The binder covers a surface of the target, an mRNA interferase, made largely of loops and strands with a helix at one edge. Basic and polar side chains lie there beside a small hydrophobic patch. Every structure described is computed, and every verdict on binding comes from a prediction of the interface, not from measurement.

Target sequence: MSMSLLRRGQIVLVSFDPTVGSEARKTRPAVVVSNNAANSVAARSSQATITVLPVTSNTARVLPFQVLLPTDATGLDRDSKAQAEQVRTISVTRVIRPVGWVPAELMGAIDEALRVHLSL

Starting minibinder, 64 residues: SHEALFARARALGLADEVAEIRAYAAENGVDFDDPDSDDPEMRRRENEAEDMLLDLYKAIKARE

Here is the predicted structure of the unmutated complex.
């Protein structure tokens, strides 16, 4: 893995396992939300994990535990949303490549979406 | 996953509403935990499921 930087708020392309049901395995953008100490370890170890929020391009509805991610602010190909309710830990080896960044002004919304989902 | 939301809902007397959402998803092939279909009809169904989830969230907040 040549990914030398993983930071909270980075958007990366990830290979997700199929969910329960019939869907094929998919690649999707995801927002890194693990702390940067953990991310630094993951940047140097194929045995490490990171925590991410999957991103979808279906933005017709943005629920209170989700965050709209504008294409022009993030490096995503289209307007998208982060899904805090789908937060998951993944092996760092599932990270394919960087895509972009959540701008600093939207990280407060990411934090709040996680608080809503996790009842913190 | 939406299981935490569903557990909160059931604890507040909204079990029938949770059952309706699950039945809709099962009948229409919707994975409301991963709404990212390329198919326009499936996107429409995903949107309806997300509307139901939003309504559930509002009902939860009204009771908390």
């Amino acid at each position: 893995m040549s990914m030398s930087l993983l930071r909270r708020g980075q958007i990366v392309l990830v290979s997700f396992d199929p969910t329960v049901g019939s869907e094929a395995r998919k690649t999707r953008p995801a927002v890194v939300v693990s702390n940067n100490a953990a991310n630094s370890v993951a940047a140097r170890s194929s045995q490490a994990t990171i925590t991410v929020l999957p991103v979808t391009s279906n933005t017709a509805r943005v629920l209170p535990f989700q965050v709209l991610l504008p294409t022009d602010a993030t490096g995503l190909d289209r307007d998208s949303k982060a899904q805090a309710e789908q937060v998951r830990t993944i092996s760092v080896t599932r990270v394919i490549r960087p895509v972009g960044w959540v701008p600093a002004e939207l990280m407060g919304a990411i934090d709040e979406a996680l608080r809503v989902h996790l009842s913190l | 996953s939406h299981e935490a939301l569903f557990a909160r809902a059931r604890a507040l007397g909204l079990a029938d509403e949770v059952a309706e959402i699950r039945a809709y998803a099962a009948e229409n092939g919707v994975d409301f935990d991963d709404p990212d279909s390329d198919d326009p009809e499936m996107r429409r169904r995903e949107n309806e499921a997300e509307d139901m989830l939003l309504d559930l969230y509002k009902a939860i907040k009204a009771r908390e």

Each design is made from and compared with the baseline, the best sequence so far. Substitutions are always in the binder.

Y57->H alters a helix 3 tyrosine that rests against target P64, F65 and V116. For this variant, the predicted strength of binding persists. The histidine cannot be placed reliably, so contacts offer no explanation, and the baseline stands.

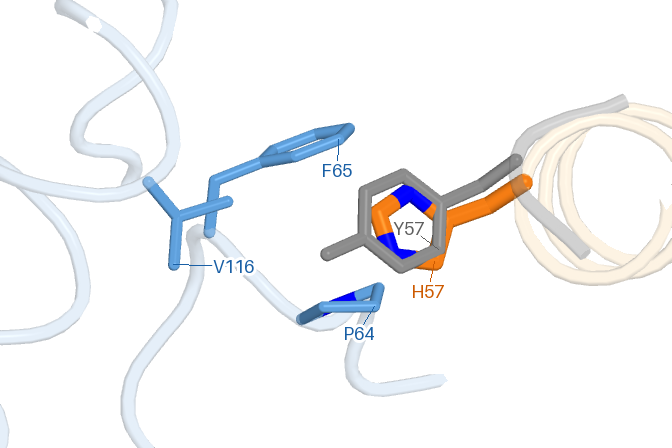
Y57->H, with the old side chain gray, the new one orange and target P64, F65 and V116 blue. These views use one predicted model apiece and draw its polar contacts as dashes; the text follows the consensus of the predictions, so the two can differ.

Next S1->T is examined, at a serine whose backbone hydrogen-bonds to target E85 and Q86. Modelled binding is essentially unaffected, and serine stays. The threonine's position is uncertain, although backbone bonds plausibly depend little on the side chain.

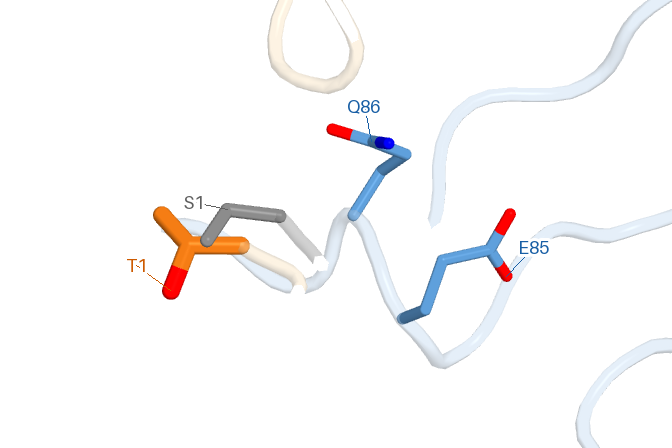
S1->T beside target E85 and Q86.

Y57->W enlarges the ring lying on target P64, F65 and V116. With it in place, predicted binding is about the same as for the baseline. Tryptophan meets the same residues, so its extra bulk apparently adds nothing, and it is not retained.

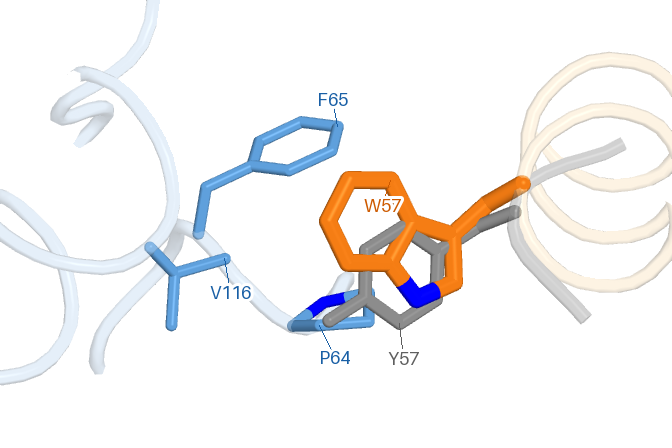
Y57->W with target P64, F65 and V116.

H2->Y replaces a helix 1 histidine that contacts target E85. The variant's computed grip on the target is far tighter than before. Tyrosine keeps that contact, reaches target L63 and F65, and hydrogen-bonds to Q66. The larger ring probably buries hydrophobic surface while its hydroxyl finds a polar partner. This design becomes the baseline.

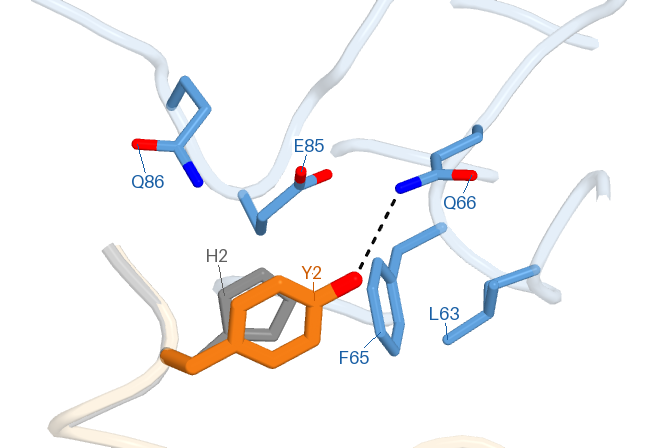
H2->Y among target L63, F65, Q66, E85 and Q86.

Y57->H is now made in this background, where the tyrosine still covers target P64, F65 and V116. The predicted strength of binding shrinks sharply. Histidine touches only P64, probably leaving the hydrophobic patch underfilled. A substitution that looks neutral in one background can thus be costly in another.

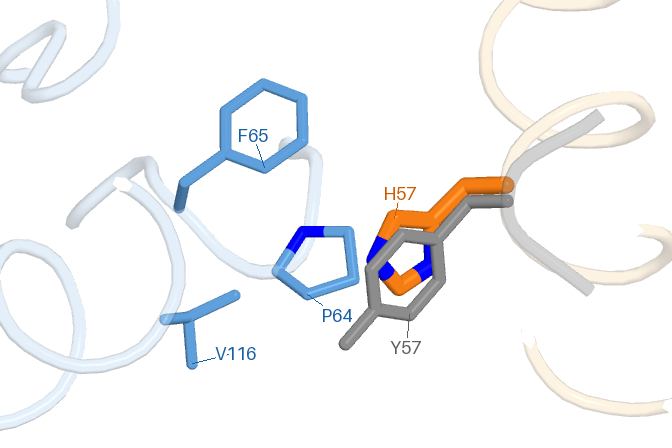
Y57->H near target P64, F65 and V116.

Here A4->P/F32->L is examined, changing a helix 1 residue and a loop residue that both lack steady target contact. Predicted binding is enhanced, and both substitutions are carried forward. Proline sits against target H117 and leucine grazes target Q86, while binder D33 loses a backbone hydrogen bond to Q86. The new packing may help, but neither substitution is tested alone.

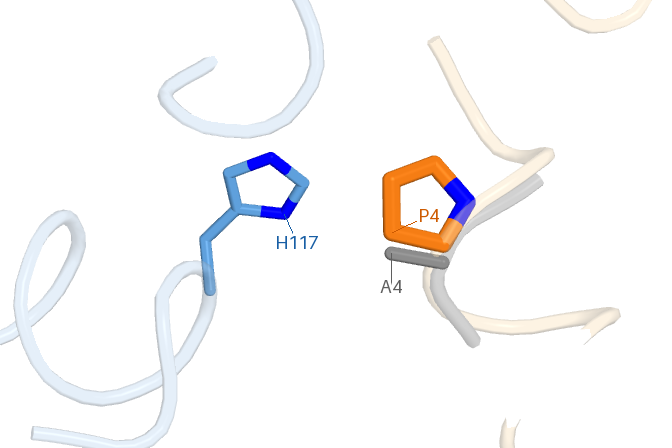
A4->P beside target H117.

P35->S/Y57->M changes a loop proline whose backbone bonds to target T56, along with the tyrosine on target P64, F65 and V116. With both in place, expected binding is about the same as for the baseline, which is kept. Serine preserves the backbone bond, and methionine contacts P64 and F65, suggesting that a long nonpolar chain can stand in for the ring.

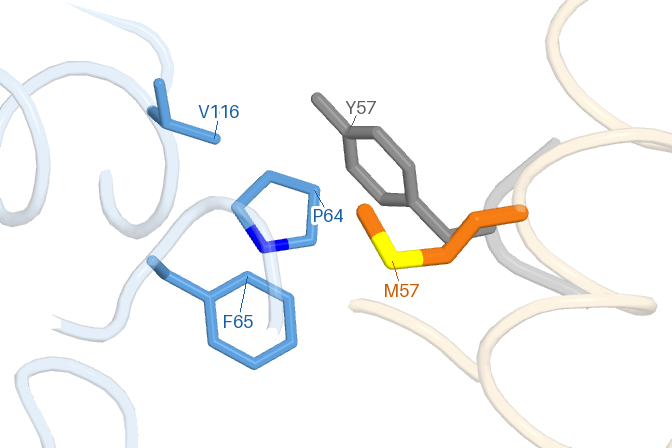
Y57->M with target P64, F65 and V116.

D33->K/D38->N removes two loop aspartates, the first touching and hydrogen-bonding to target Q86, the second salt-bridged to target R78. The variant's modelled grip is far looser than before. The lysine's backbone bonds to target R88, asparagine has no steady partner, and the salt bridge to target K26 shifts from binder D34 to D36. Hydrogen bonds to target T56 and N58 are also lost. Removing negative charge from a loop facing basic residues is a likely cause.

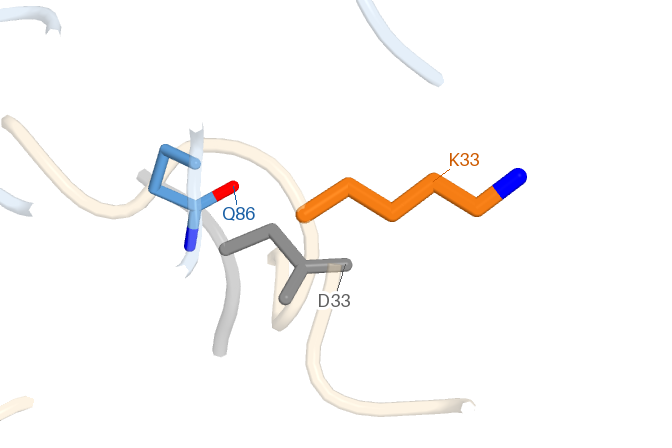
D33->K beside target Q86.

L53->R replaces a helix 3 leucine that only brushes target L63. For this variant, the computed strength of binding shrinks greatly. Arginine spreads over target L63, F65 and E85, forming a salt bridge with the last, while binder Y2 loses its packing against F65 and E85. The arginine seems to compete for the tyrosine's site, and the new charge pair does not compensate.

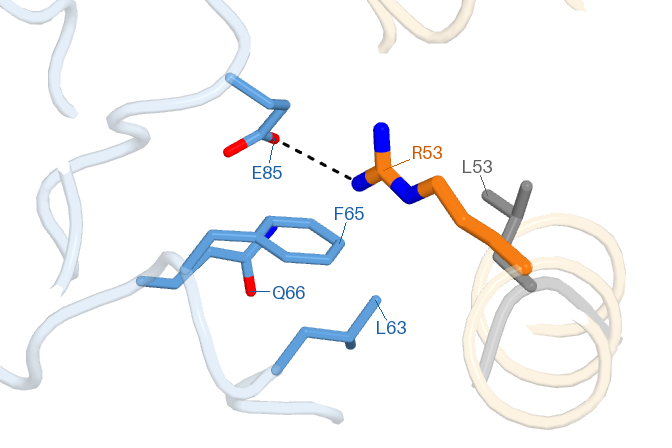
L53->R among target L63, F65, Q66 and E85.

E50->Y is examined at a helix 3 glutamate that lies along target R61 and L63 and pairs with target K81. Predicted binding is diminished by it. Tyrosine keeps the packing but cannot form the salt bridge, which suggests that the charge matters here.

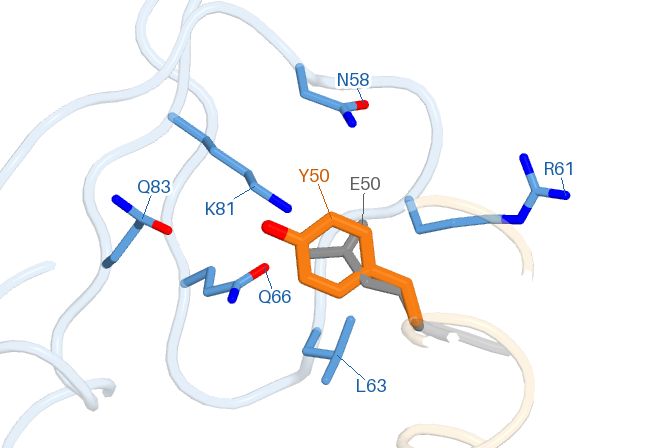
E50->Y with target N58, R61, L63, Q66, K81 and Q83.

D33->H/P35->R replaces the aspartate bonded to target Q86 and the proline whose backbone bonds to target T56. With the pair in place, modelled binding is much weaker than for the baseline. Histidine touches target S22 and bonds to Q86 only through its backbone, while arginine retains the T56 bond. Binder S1 loses its bond to Q86, and target K26 again switches from binder D34 to D36. A less acidic loop may be responsible, though the two effects cannot be separated.

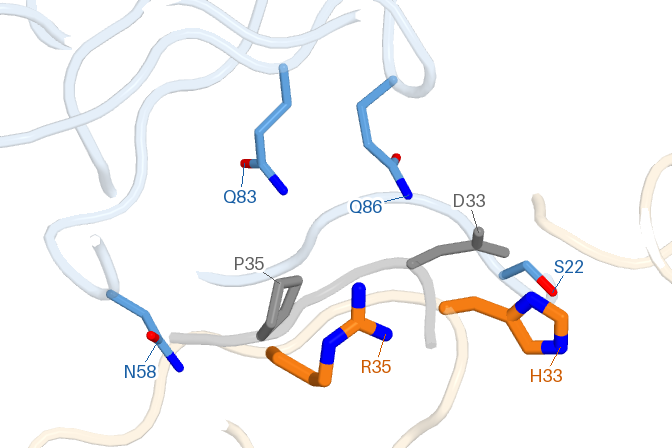
D33->H/P35->R with target S22, N58, Q83 and Q86.

L5->K/D36->P alters a helix 1 leucine in slight contact with target F65 and a loop aspartate that salt-bridges target R28 and hydrogen-bonds to T56 and the S57 backbone. The variant's predicted grip is looser than before. Lysine lies against F65 and bonds to target H117, but proline merely rests on T56, and binder D33 lets go of target Q86. The loop's lost polar contacts probably outweigh any gain in helix 1.

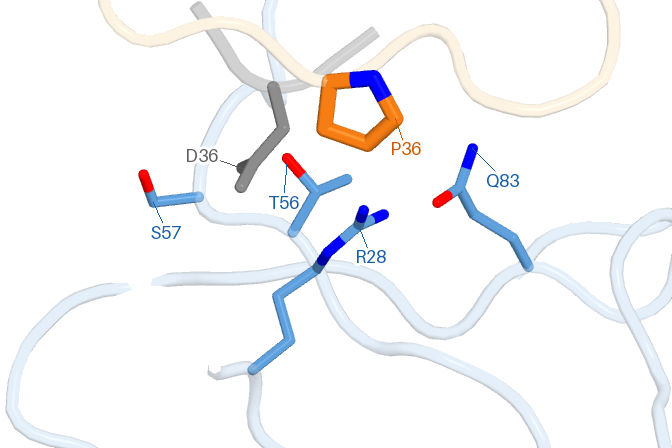
D36->P near target R28, T56, S57 and Q83.

P35->M changes only the loop proline whose backbone bonds to target T56. For this variant, the predicted strength of binding grows, and it becomes the baseline. Methionine loses that bond and just skims target T56 and N58, while binder Y2 gains a hydrogen bond to target E85. The Y2 bond also appears in designs that do not improve, so the contacts do not readily explain the gain.

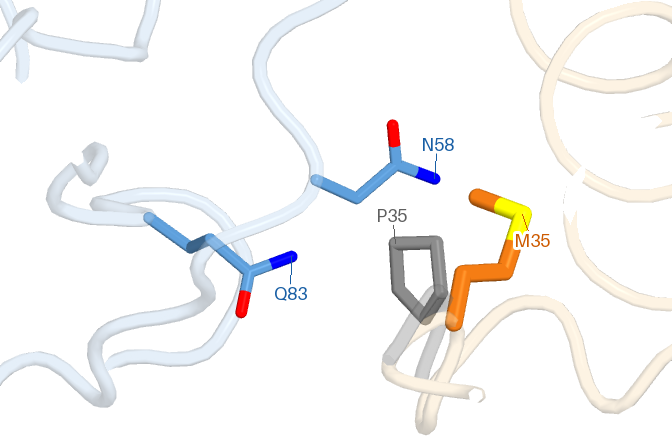
P35->M beside target N58 and Q83.

Here P4->T/L53->Y is examined, replacing the proline against target H117 and the leucine at the edge of target L63. Computed binding is greatly diminished. Each new residue makes much the same contact as the old one, but binder D33 loses its hold on target Q86, despite new hydrogen bonds elsewhere. That indirect loss may contribute, since the local contacts give no reason.

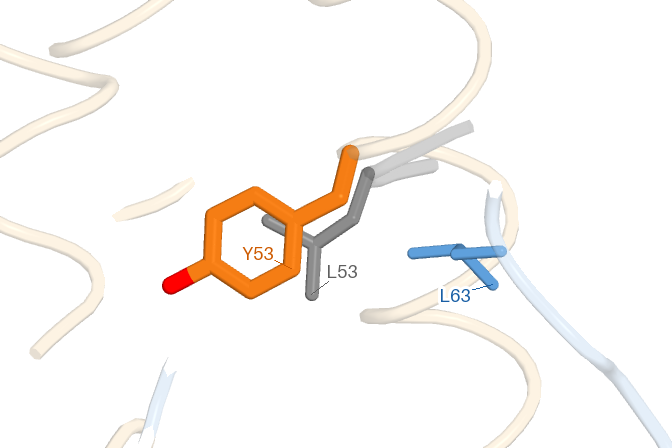
L53->Y beside target L63.

R43->N shortens a helix 3 arginine that bonds to target S57, touches N58 and sits near the like charge of R78. With it in place, predicted binding is about the same as for the baseline, and arginine stays. Asparagine hydrogen-bonds to target N58, and this, with less repulsion, may balance the lost contacts.

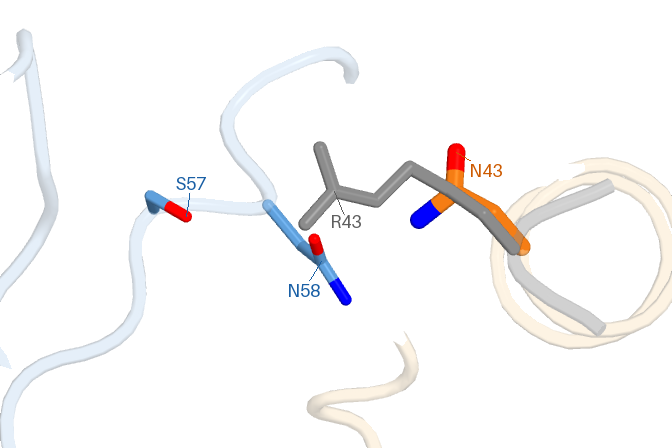
R43->N with target S57 and N58.

Y57->N puts a small polar residue in place of the ring on target P64, F65 and V116. The variant's expected grip is looser than before. Asparagine reaches only P64, and binder L54 slides from that proline toward target R61 and L63. As with histidine, covering target F65 appears to matter once binder Y2 is present.

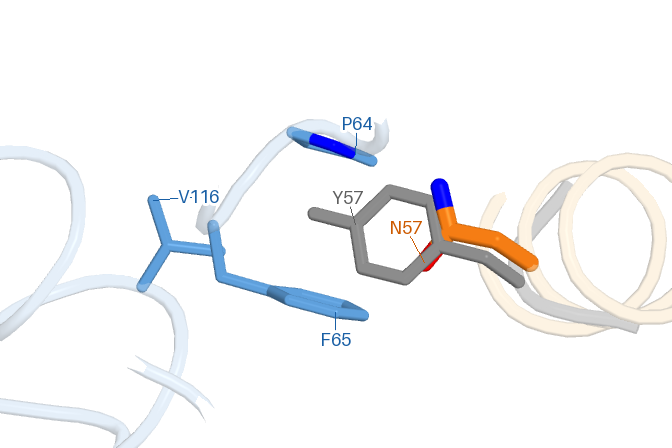
Y57->N near target P64, F65 and V116.

R43->E reverses the charge of the arginine next to target S57, N58 and R78. For this variant, the modelled strength of binding persists, and the baseline is unchanged. Glutamate only leans on N58, with no salt bridge to R78. Basic, neutral and acidic residues fare alike, so this position probably contributes little.

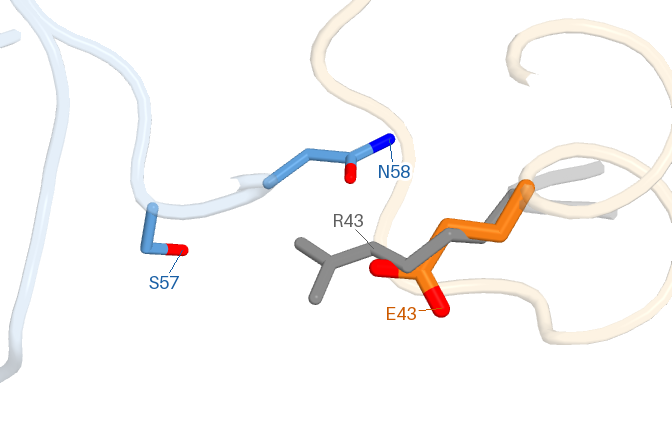
R43->E with target S57 and N58.

D33->N/E50->K is examined at the aspartate bonded to target Q86 and the glutamate that lies on target R61 and L63 and pairs with K81. Predicted binding is severely diminished. Asparagine still bonds to Q86 and lysine keeps the packing, but a positive charge now faces K81, and binder R43 loses its contacts with target S57 and N58. Repulsion is a plausible cause, consistent with E50->Y, although neutralizing binder D33 may add to the cost.

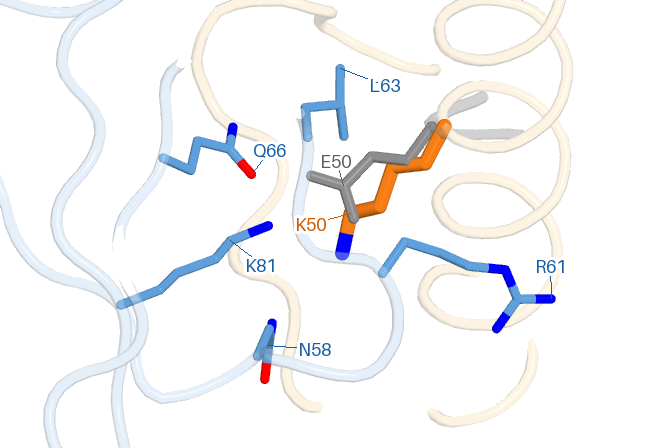
E50->K among target N58, R61, L63, Q66 and K81.

The best design overall carries H2->Y/A4->P/F32->L/P35->M. It is predicted to bind far more strongly than the start, and its interface is modelled with confidence.

Final sequence: SYEPLFARARALGLADEVAEIRAYAAENGVDLDDMDSDDPEMRRRENEAEDMLLDLYKAIKARE

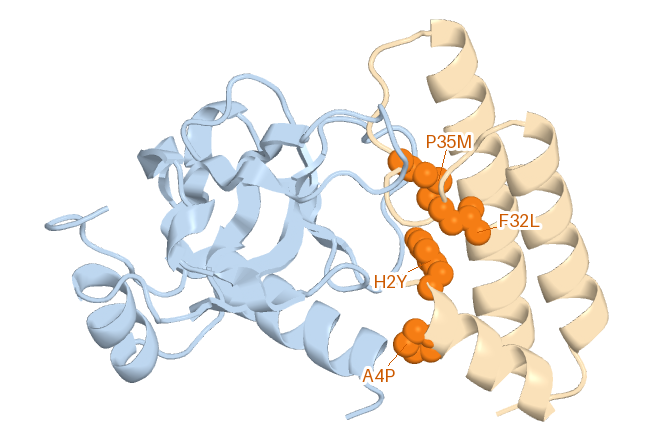
The final complex, with the target pale blue, the binder pale orange and side chains that differ from the start as orange spheres.

The predictions favor a binder that covers the hydrophobic patch around target F65 from two helices. Binder position 2 does best with tyrosine, which reaches target F65 and E85. Position 57 then needs a large, mostly nonpolar side chain spanning target P64 and F65, and histidine or asparagine serves it poorly. Position 53 is best left as leucine, clear of the Y2 site. Proline 4 and leucine 32 are favored as a pair, and methionine 35 alone, for less evident reasons.

Around this patch, the predictions favor acidic side chains opposite the target's basic ones. Binder D34 and D36 pair with target K26 and R28, binder E50 with target K81, and binder D51 with target R61, while binder D33 hydrogen-bonds to target Q86. Position 43 tolerates either charge. The changes to avoid are stripping aspartates from the binder's loop, removing or reversing the charge at position 50, and crowding the tyrosine at position 2.